Side-chain changes in a nanobody against a Bacteroidota Dabb family protein

The target is a Dabb family protein from Bacteroidota: MSIDLSKDGSSFVHHVFFYLKNPDNASAAEQLIDGLKKLTQVPTIQYYHIGLPAPTDRDVILGDYSISWLCLFKNLEEEEIYQSHPIHLKFIEECAHLWEKVEVFDSI

The starting nanobody (VHH), numbered sequentially along the chain: EVQLVESGGGLVQPGRSLTLSCAASGFSVSSYVMGWYRQAPGKQRELVAAIYHKAIDYADSVKGRFTISRDNAKNSIYLQMNSLRPEDTALYYCAALDPSLLEFYWGQGTQVTVSS

Co-folded model of the target and the binder:
């Protein structure tokens, strides 16, 4: 069975979980969130969400990340345009020093 | 270990062409966001062109004059620079962004000087 989730033509989900070097430092989190707000301007993004771990605690929940970045794109090609887009590259240049790692989940 | 080695820079007259090359090792150029950046004296480093799979991006100032390309068999990228202008004078860097780690890697740079 195939489910079309692209309500606005979006069918590619790109979801990034950032793990900050200093997760208890409010300034570091604020800087990353400010960078993500600029990143929302990439024109291929159909929908986005910037989030924090929800206050949930079931054993299956992975809640040790700092910030969640969710994007919807029309298709893989539009996500690839995002990856090489100057705004995205600038975001990495300015903000990559803030995190120790990321985890990326892409789905269609 | 990621390594990027640029070559092909030099002194050229305005209106002429030059091709830069970047040989990569330690990763496949087909898997990373590859790009060319440049830095003129006293200025911040700026994106010139980027390529990732089928997506290609250019700075407005070079669009129509410069072409980025990728050769997966040679694990290299190139920058064809046509109709060069004095304002293109800069140190040109090959860059690679690991899309899994969101980390940049940089080459040492190759100088391009456009002068009469």
């Amino acid at each position: 069975m195939s489910i079309d989730l692209s309500k606005d033509g979006s069918s590619f989900v790109h979801h990034v979980f950032f793990y900050l070097k200093n997760p208890d430092n409010a300034s570091a989190a604020e800087q990353l969130i400010d960078g993500l707000k600029k990143l929302t301007q990439v024109p291929t993004i159909q929908y986005y969400h910037i989030g924090l771990p929800a206050p949930t605690d079931r054993d299956v929940i992975l809640g040790d990340y700092s910030i969640s970045w969710l994007c919807l794109f029309k298709n893989l090609e539009e996500e690839e345009i995002y990856q090489s887009h100057p705004i995205h590259l600038k975001f990495i240049e300015e903000c990559a020093h803030l995190w120790e790692k990321v985890e990326v989940f892409d789905s269609i | 270990e990621v390594q990027l080695v640029e070559s092909g820079g030099g002194l050229v007259q305005p209106g002429r062409s030059l091709t830069l090359s970047c040989a990569a090792s330690g990763f496949s150029v087909s898997s990373y966001v590859m790009g060319w950046y440049r830095q003129a004296p006293g200025k911040q480093r700026e994106l010139v062109a980027a390529i990732y799979h089928k997506a290609i991006d250019y700075a407005d100032s070079v669009k129509g004059r410069f072409t980025i390309s990728r050769d997966n068999a040679k694990n290299s990228i190139y920058l064809q620079m046509n109709s060069l202008r004095p304002e293109d004078t800069a140190l040109y860097y090959c860059a690679a962004l690991d899309p899994s780690l969101l980390e940049f890697y940089w080459g040492q740079g190759t100088q391009v000087t456009v002068s009469s």

All structures and binding outcomes here are computed predictions, with no experimental measurements behind them.

The first step makes two changes in the binder's CDR2, p.Ala55Phe and p.Ile56Met, and predicted affinity falls sharply from the starting baseline. Binder Ala55 originally rests against target Ile81, while binder Ile56 has no steady contact. The variant cannot be placed reliably. A phenyl ring may be too bulky at position 55, though neither change is tested alone.

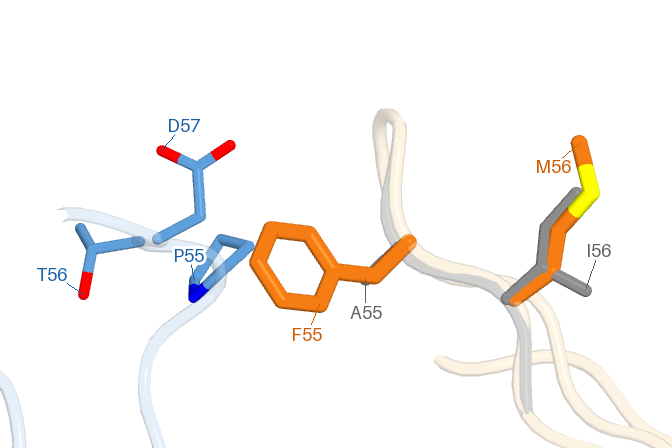
Changes p.Ala55Phe and p.Ile56Met, binders overlaid, with old side chains gray, new ones orange, and target Pro55, Thr56 and Asp57 blue. These views use one predicted model apiece and draw its polar contacts as dashes; the discussion ignores those that don't recur across predictions.

If p.Val33Gln is introduced into CDR1, binding is expected to weaken greatly. Binder Val33 sits against Gln83 and Ser84 on a target helix, and with glutamine no dependable binding orientation emerges. This spot seems to suit a compact hydrophobic group better than a longer amide that needs hydrogen-bond partners.

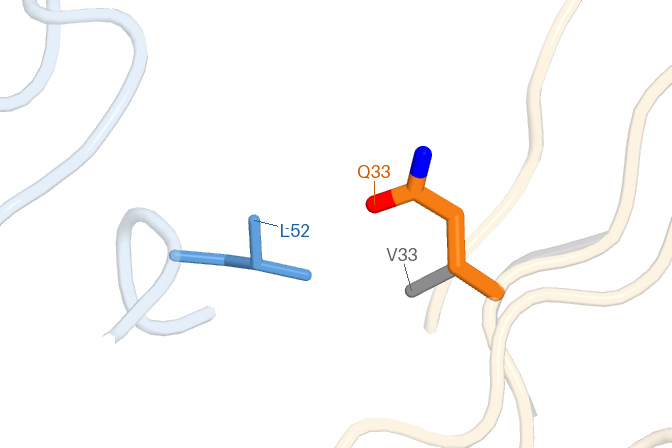
Overlaid binders at p.Val33Gln, with target Leu52.

Flagging p.Ala55Val with p.Leu101Arg: predicted to be tighter than the baseline. Valine at binder position 55 reaches target Glu80 as well as Ile81. In CDR3, Arg101 only grazes target Trp99 and Val102, as leucine did, while the binder's framework Arg45 gains a salt bridge to target Glu93. The added contacts may explain the gain, but neither change can take sole credit. Both enter the baseline.

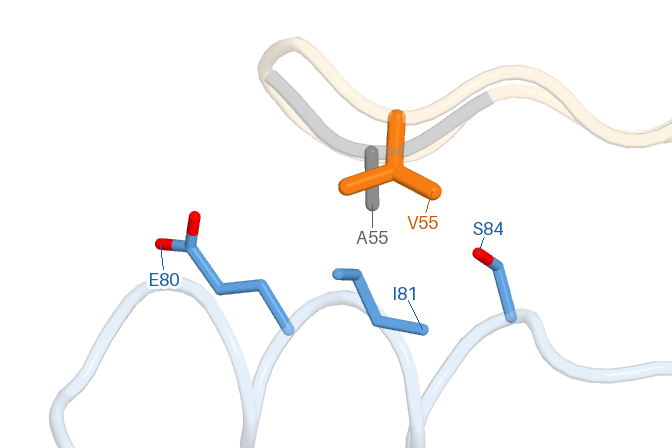
Change p.Ala55Val beside target Glu80, Ile81 and Ser84.

In the p.His53Lys, p.Leu97Thr mutant, modelled binding is preserved. Binder residue 53 still lies against target Glu80, without a salt bridge from the lysine, and residue 97 still meets target Ile92. Binder Leu102 and Trp106 pick up contacts with target Phe18 and Glu93, respectively, for no net benefit. The baseline stays as it is.

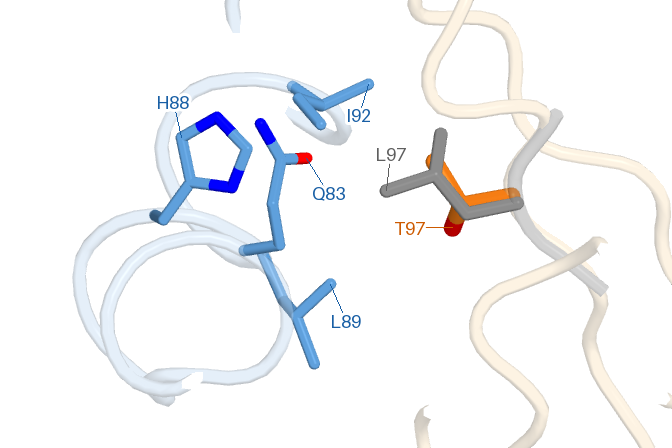
Change p.Leu97Thr with target Gln83, His88, Leu89 and Ile92.

The p.His53Ser, p.Arg101Thr variant's predicted affinity drops steeply. The nanobody adopts a different orientation: its residue 53 leaves target Glu80 for Pro55, and its residue 101 trades glancing contacts with target Trp99 and Val102 for a backbone hydrogen bond to Lys37. Serine may be too short to support the original packing as histidine and lysine do, although the threonine could also contribute.

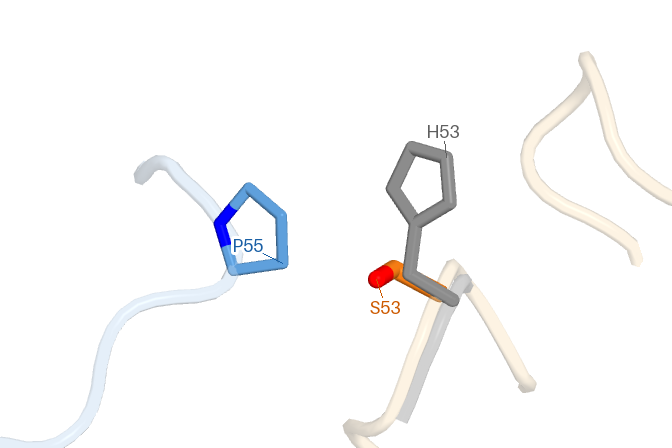
Overlaid binders at p.His53Ser, with target Pro55.

If p.Tyr52Asn and p.Val55Lys go in together, binding is predicted to become much weaker. In the baseline, binder Tyr52 covers target Glu80 and Gln83, and binder Val55 covers Glu80 and Ile81. The variant has no trustworthy placement. Losing a broad ring while adding a long charged chain plausibly spoils the fit of CDR2 against the helix.

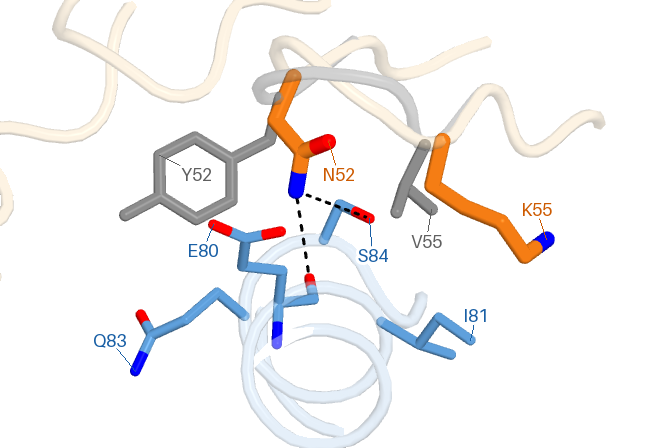
Changes p.Tyr52Asn and p.Val55Lys with target Glu80, Ile81, Gln83 and Ser84.

Next is p.Asp57Tyr, probably indistinguishable from the baseline in computed binding. The binder's aspartate hydrogen-bonds to target Ser84 and touches Pro86. Tyrosine keeps only the proline contact, while binder His53 gains a hydrogen bond to target Glu80. The gains and losses may cancel, and this step leaves the baseline unchanged.

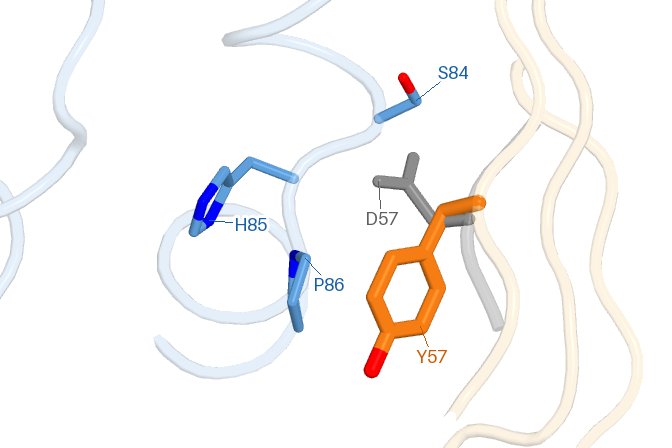
Change p.Asp57Tyr beside target Ser84, His85 and Pro86.

For the triple mutant p.Val33Leu, p.His53Lys and p.Phe104His, predicted binding is greatly diminished. Beforehand, binder Val33 meets target Gln83 and Ser84, His53 meets Glu80, and Phe104 spans Leu89, Ile92 and Glu93. Afterward, the complex is too uncertain to assign contacts. Since Lys53 is tolerated in an earlier pair, the likelier causes are extra bulk at 33 or a more polar ring at 104.

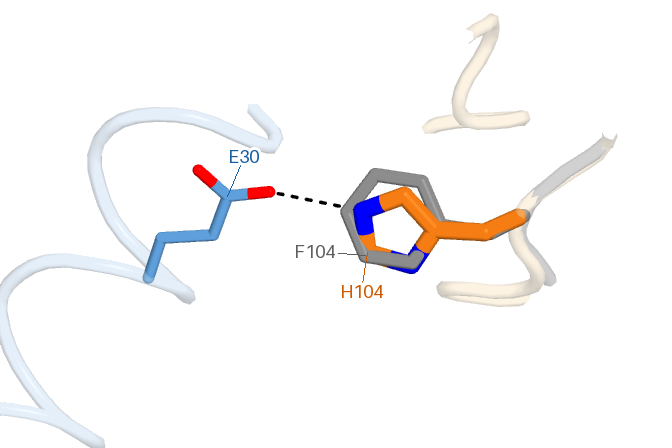
Overlaid binders at p.Phe104His, with target Glu30.

With p.Ala50Ser, p.Val55Ala and p.Asp57Tyr, the variant's predicted affinity increases. Binder Ala50 only brushes target Ser84 and Leu89, whereas serine hydrogen-bonds to the Ser84 backbone. Binder Ala55 retains valine's contacts with target Glu80 and Ile81, Tyr57 keeps target Pro86 but gives up aspartate's bond to Ser84, and Val33 loses target Gln83. Tyr57 alone is neutral, so the serine's new bond is a plausible contributor, though it is never isolated. All three changes join the baseline.

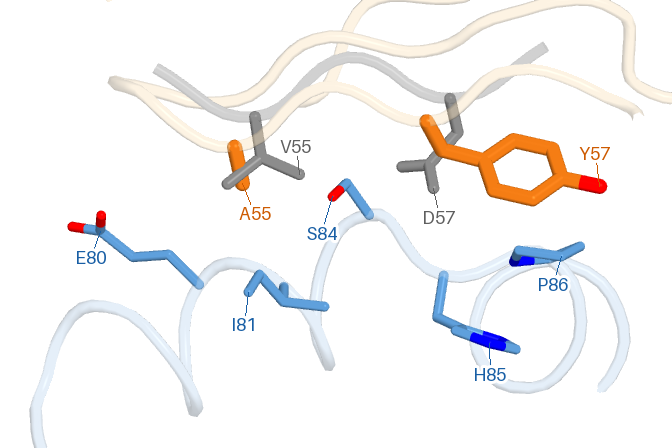
Changes p.Val55Ala and p.Asp57Tyr with target Glu80, Ile81, Ser84, His85 and Pro86.

If the binder takes p.Tyr52Phe and p.Tyr57Val, binding is expected to weaken markedly. Phe52 keeps the contacts with target Glu80 and Gln83, Val57 touches target Ser84 as well as Pro86, and binder His53 gains a hydrogen bond to Glu80. These contacts do not explain the loss. The missing hydroxyl at 52, the missing ring at 57, or both may matter.

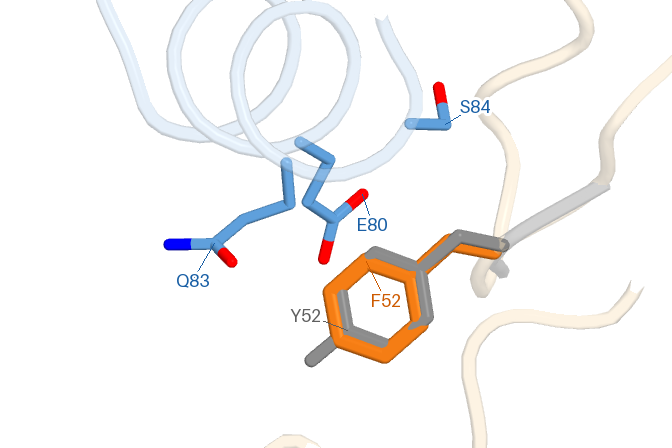
Change p.Tyr52Phe beside target Glu80, Gln83 and Ser84.

Flagging p.Phe104Gly: predicted to be looser than the baseline. The binder's phenyl ring lies across target Leu89, Ile92 and Glu93, and glycine holds none of them. New contacts from binder Val33 to target Gln83 and from binder Leu102 to target Phe18 do not compensate, which suggests that covering this largely hydrophobic patch is valuable.

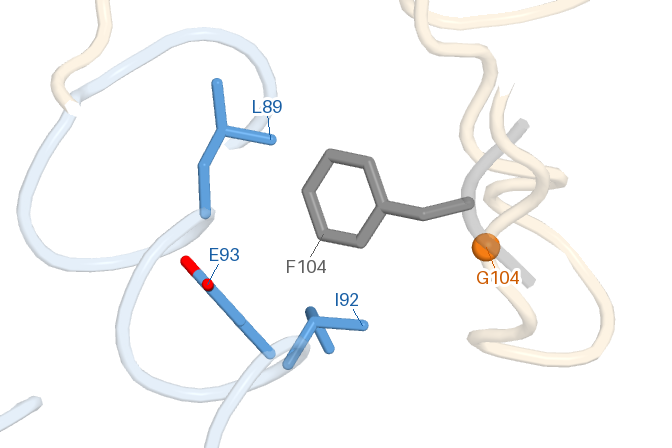
Change p.Phe104Gly with target Leu89, Ile92 and Glu93.

In mutant p.Tyr52Arg, computed binding is severely diminished. Arginine still lies against target Glu80 and Gln83 but forms no salt bridge there. Elsewhere, binder Arg45 loses its salt bridge to target Glu93, while binder Tyr37 and His53 gain hydrogen bonds to Glu93 and Glu80, respectively. A flexible cation appears to be a poor substitute for tyrosine's flat ring, even beside an acidic residue.

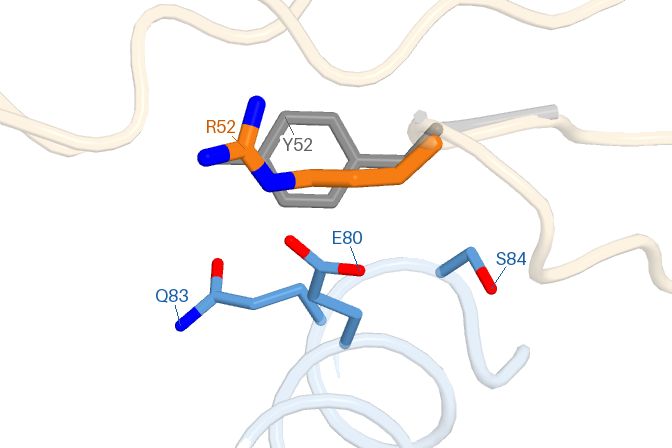
Change p.Tyr52Arg beside target Glu80, Gln83 and Ser84.

The p.Ala55Lys variant's predicted affinity decreases sharply. Lysine keeps alanine's contacts with target Glu80 and Ile81 and adds a salt bridge to Glu77, so the contacts alone would suggest the opposite result. One possibility is that confining a long charged chain, in a spot that accepts alanine or valine, costs more than the ion pair returns.

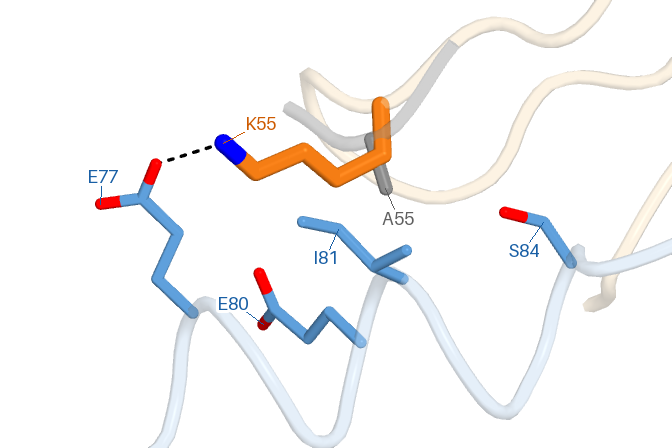
Change p.Ala55Lys with target Glu77, Glu80, Ile81 and Ser84.

If p.Val33Phe and p.Ala55Tyr are introduced, modelled binding weakens drastically. Baseline Val33 sits against target Ser84 and Leu89, and Ala55 against target Glu80 and Ile81. With two aromatic replacements, the nanobody finds no convincing position. Crowding would fit the earlier results at both sites, though their shares cannot be separated here.

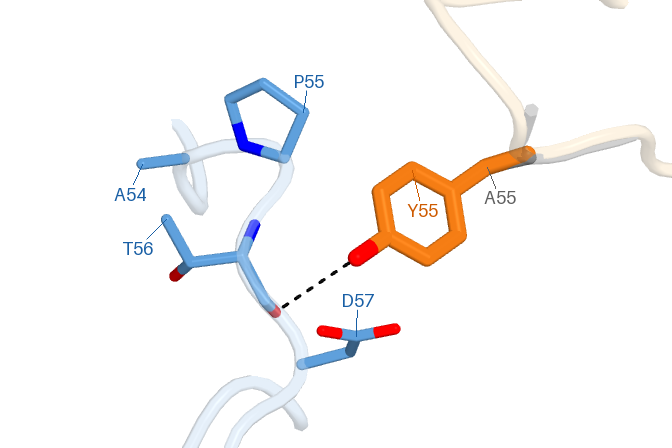
Overlaid binders at p.Ala55Tyr, with target Ala54, Pro55, Thr56 and Asp57.

Next is p.Leu97Tyr, predicted to be tighter than the baseline. Leucine at this CDR3 position reaches only target Ile92, while tyrosine meets His88, Leu89 and Ile92. The broader ring probably fills space along the helix that leucine and threonine leave open. As the only change in this step, it earns the credit, and it enters the baseline.

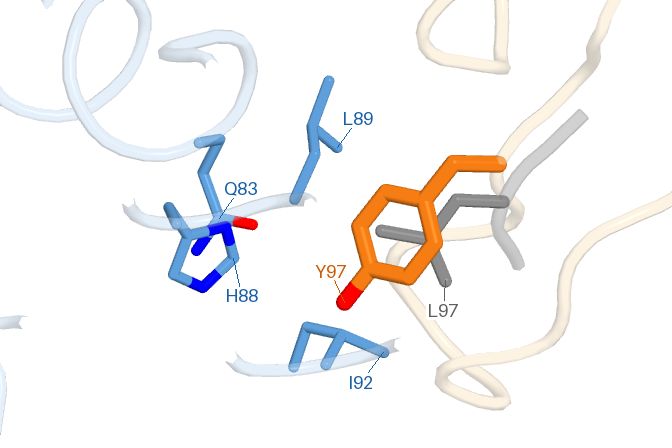
Change p.Leu97Tyr with target Gln83, His88, Leu89 and Ile92.

In the mutant carrying p.Lys54Asp, p.Ala55Gly and p.Tyr97Leu, predicted binding is much diminished. Binder Lys54 forms a salt bridge with target Glu77. Aspartate loses it and, despite a backbone hydrogen bond to target Glu80, puts a negative charge near that same glutamate. Binder Gly55 only skims the surface that alanine rests on, and Leu97 gives up target His88 and Leu89. Repulsion and thinner packing probably add together.

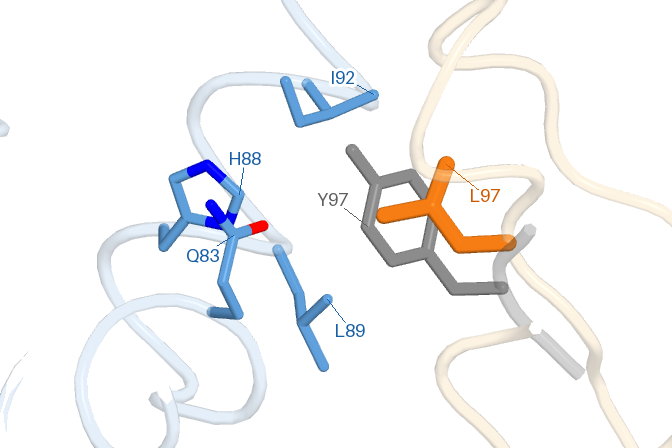
Change p.Tyr97Leu with target Gln83, His88, Leu89 and Ile92.

For the p.Lys54Arg, p.Ala55Val, p.Tyr57Asn variant, computed affinity falls a long way. Binder Arg54 keeps the positive charge but loses the bridge to target Glu77, Val55 holds target Ile81 but not Glu80, and Asn57 stays on target Pro86. Binder Ser50 also loses its hydrogen bond, and Tyr52 shifts from target Glu80 and Gln83 to Ser84. The combination seems to unsettle much of CDR2.

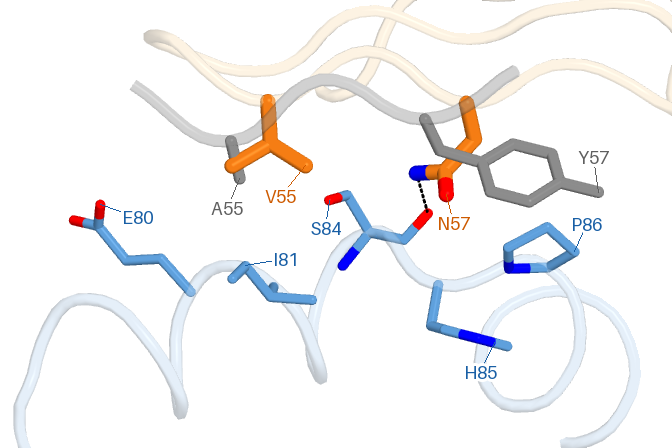
Changes p.Ala55Val and p.Tyr57Asn with target Glu80, Ile81, Ser84, His85 and Pro86.

If p.Ala55Val, p.Tyr57Glu and p.Phe104Thr are combined, binding is expected to be far weaker. Binder residue 55 keeps target Glu80 and Ile81, and residue 57 keeps Pro86, but Thr104 hardly reaches target Ile92 and leaves Leu89 and Glu93. That echoes the glycine result at 104, although the other two changes may share the blame.

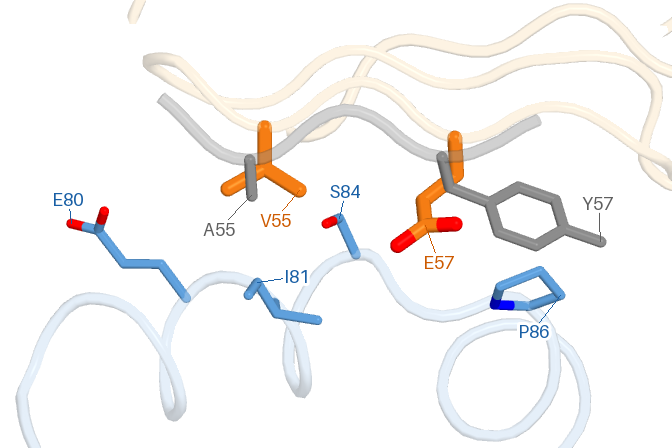
Changes p.Ala55Val and p.Tyr57Glu with target Glu80, Ile81, Ser84 and Pro86.

The best design overall carries p.Ala50Ser, p.Asp57Tyr, p.Leu97Tyr and p.Leu101Arg. Its interface is modelled with confidence, and its predicted binding is far better than that of the starting nanobody.

Its sequence is: EVQLVESGGGLVQPGRSLTLSCAASGFSVSSYVMGWYRQAPGKQRELVASIYHKAIYYADSVKGRFTISRDNAKNSIYLQMNSLRPEDTALYYCAAYDPSRLEFYWGQGTQVTVSS

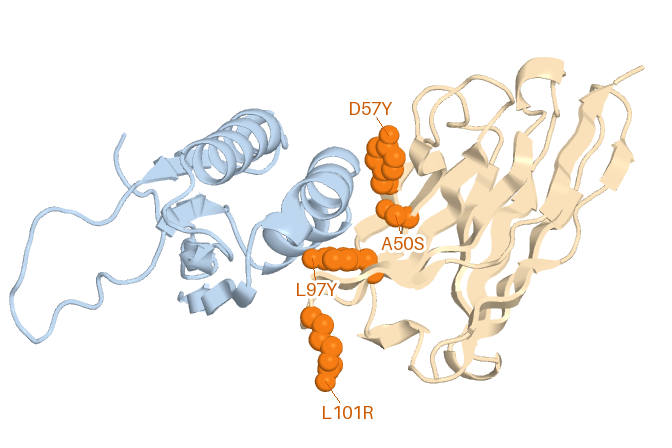
The whole final complex, with the target pale blue, the binder pale orange and side chains that differ from the start as orange spheres.

The predictions favor a binder that covers the target's helical surface from Glu77 to Glu93 with a mix of aromatic and small side chains. In CDR3, single changes support Tyr97 against target His88, Leu89 and Ile92, and Phe104 against target Leu89, Ile92 and Glu93. Binder Leu102, never varied, extends this patch to target Trp99 and Val102. In CDR2, they favor Tyr52 over target Glu80 and Gln83. Between the rings, the binder does best with compact residues: valine at 33, and alanine or, in some combinations, valine at 55.

The favored design also has three polar links, from binder Ser50 to the target Ser84 backbone, Lys54 to target Glu77, and Arg45 to target Glu93, though none is tested in isolation. Binder Tyr57 and Arg101 arrive in favorable combinations without showing a benefit of their own.

The predictions argue against long or bulky side chains at binder positions 33 and 55, removing the rings at 52, 97 or 104, and probably an acidic residue at 54. They also caution against adding positive charge simply because a target glutamate is close, since Arg52 and Lys55 both fare badly, the latter even with a salt bridge.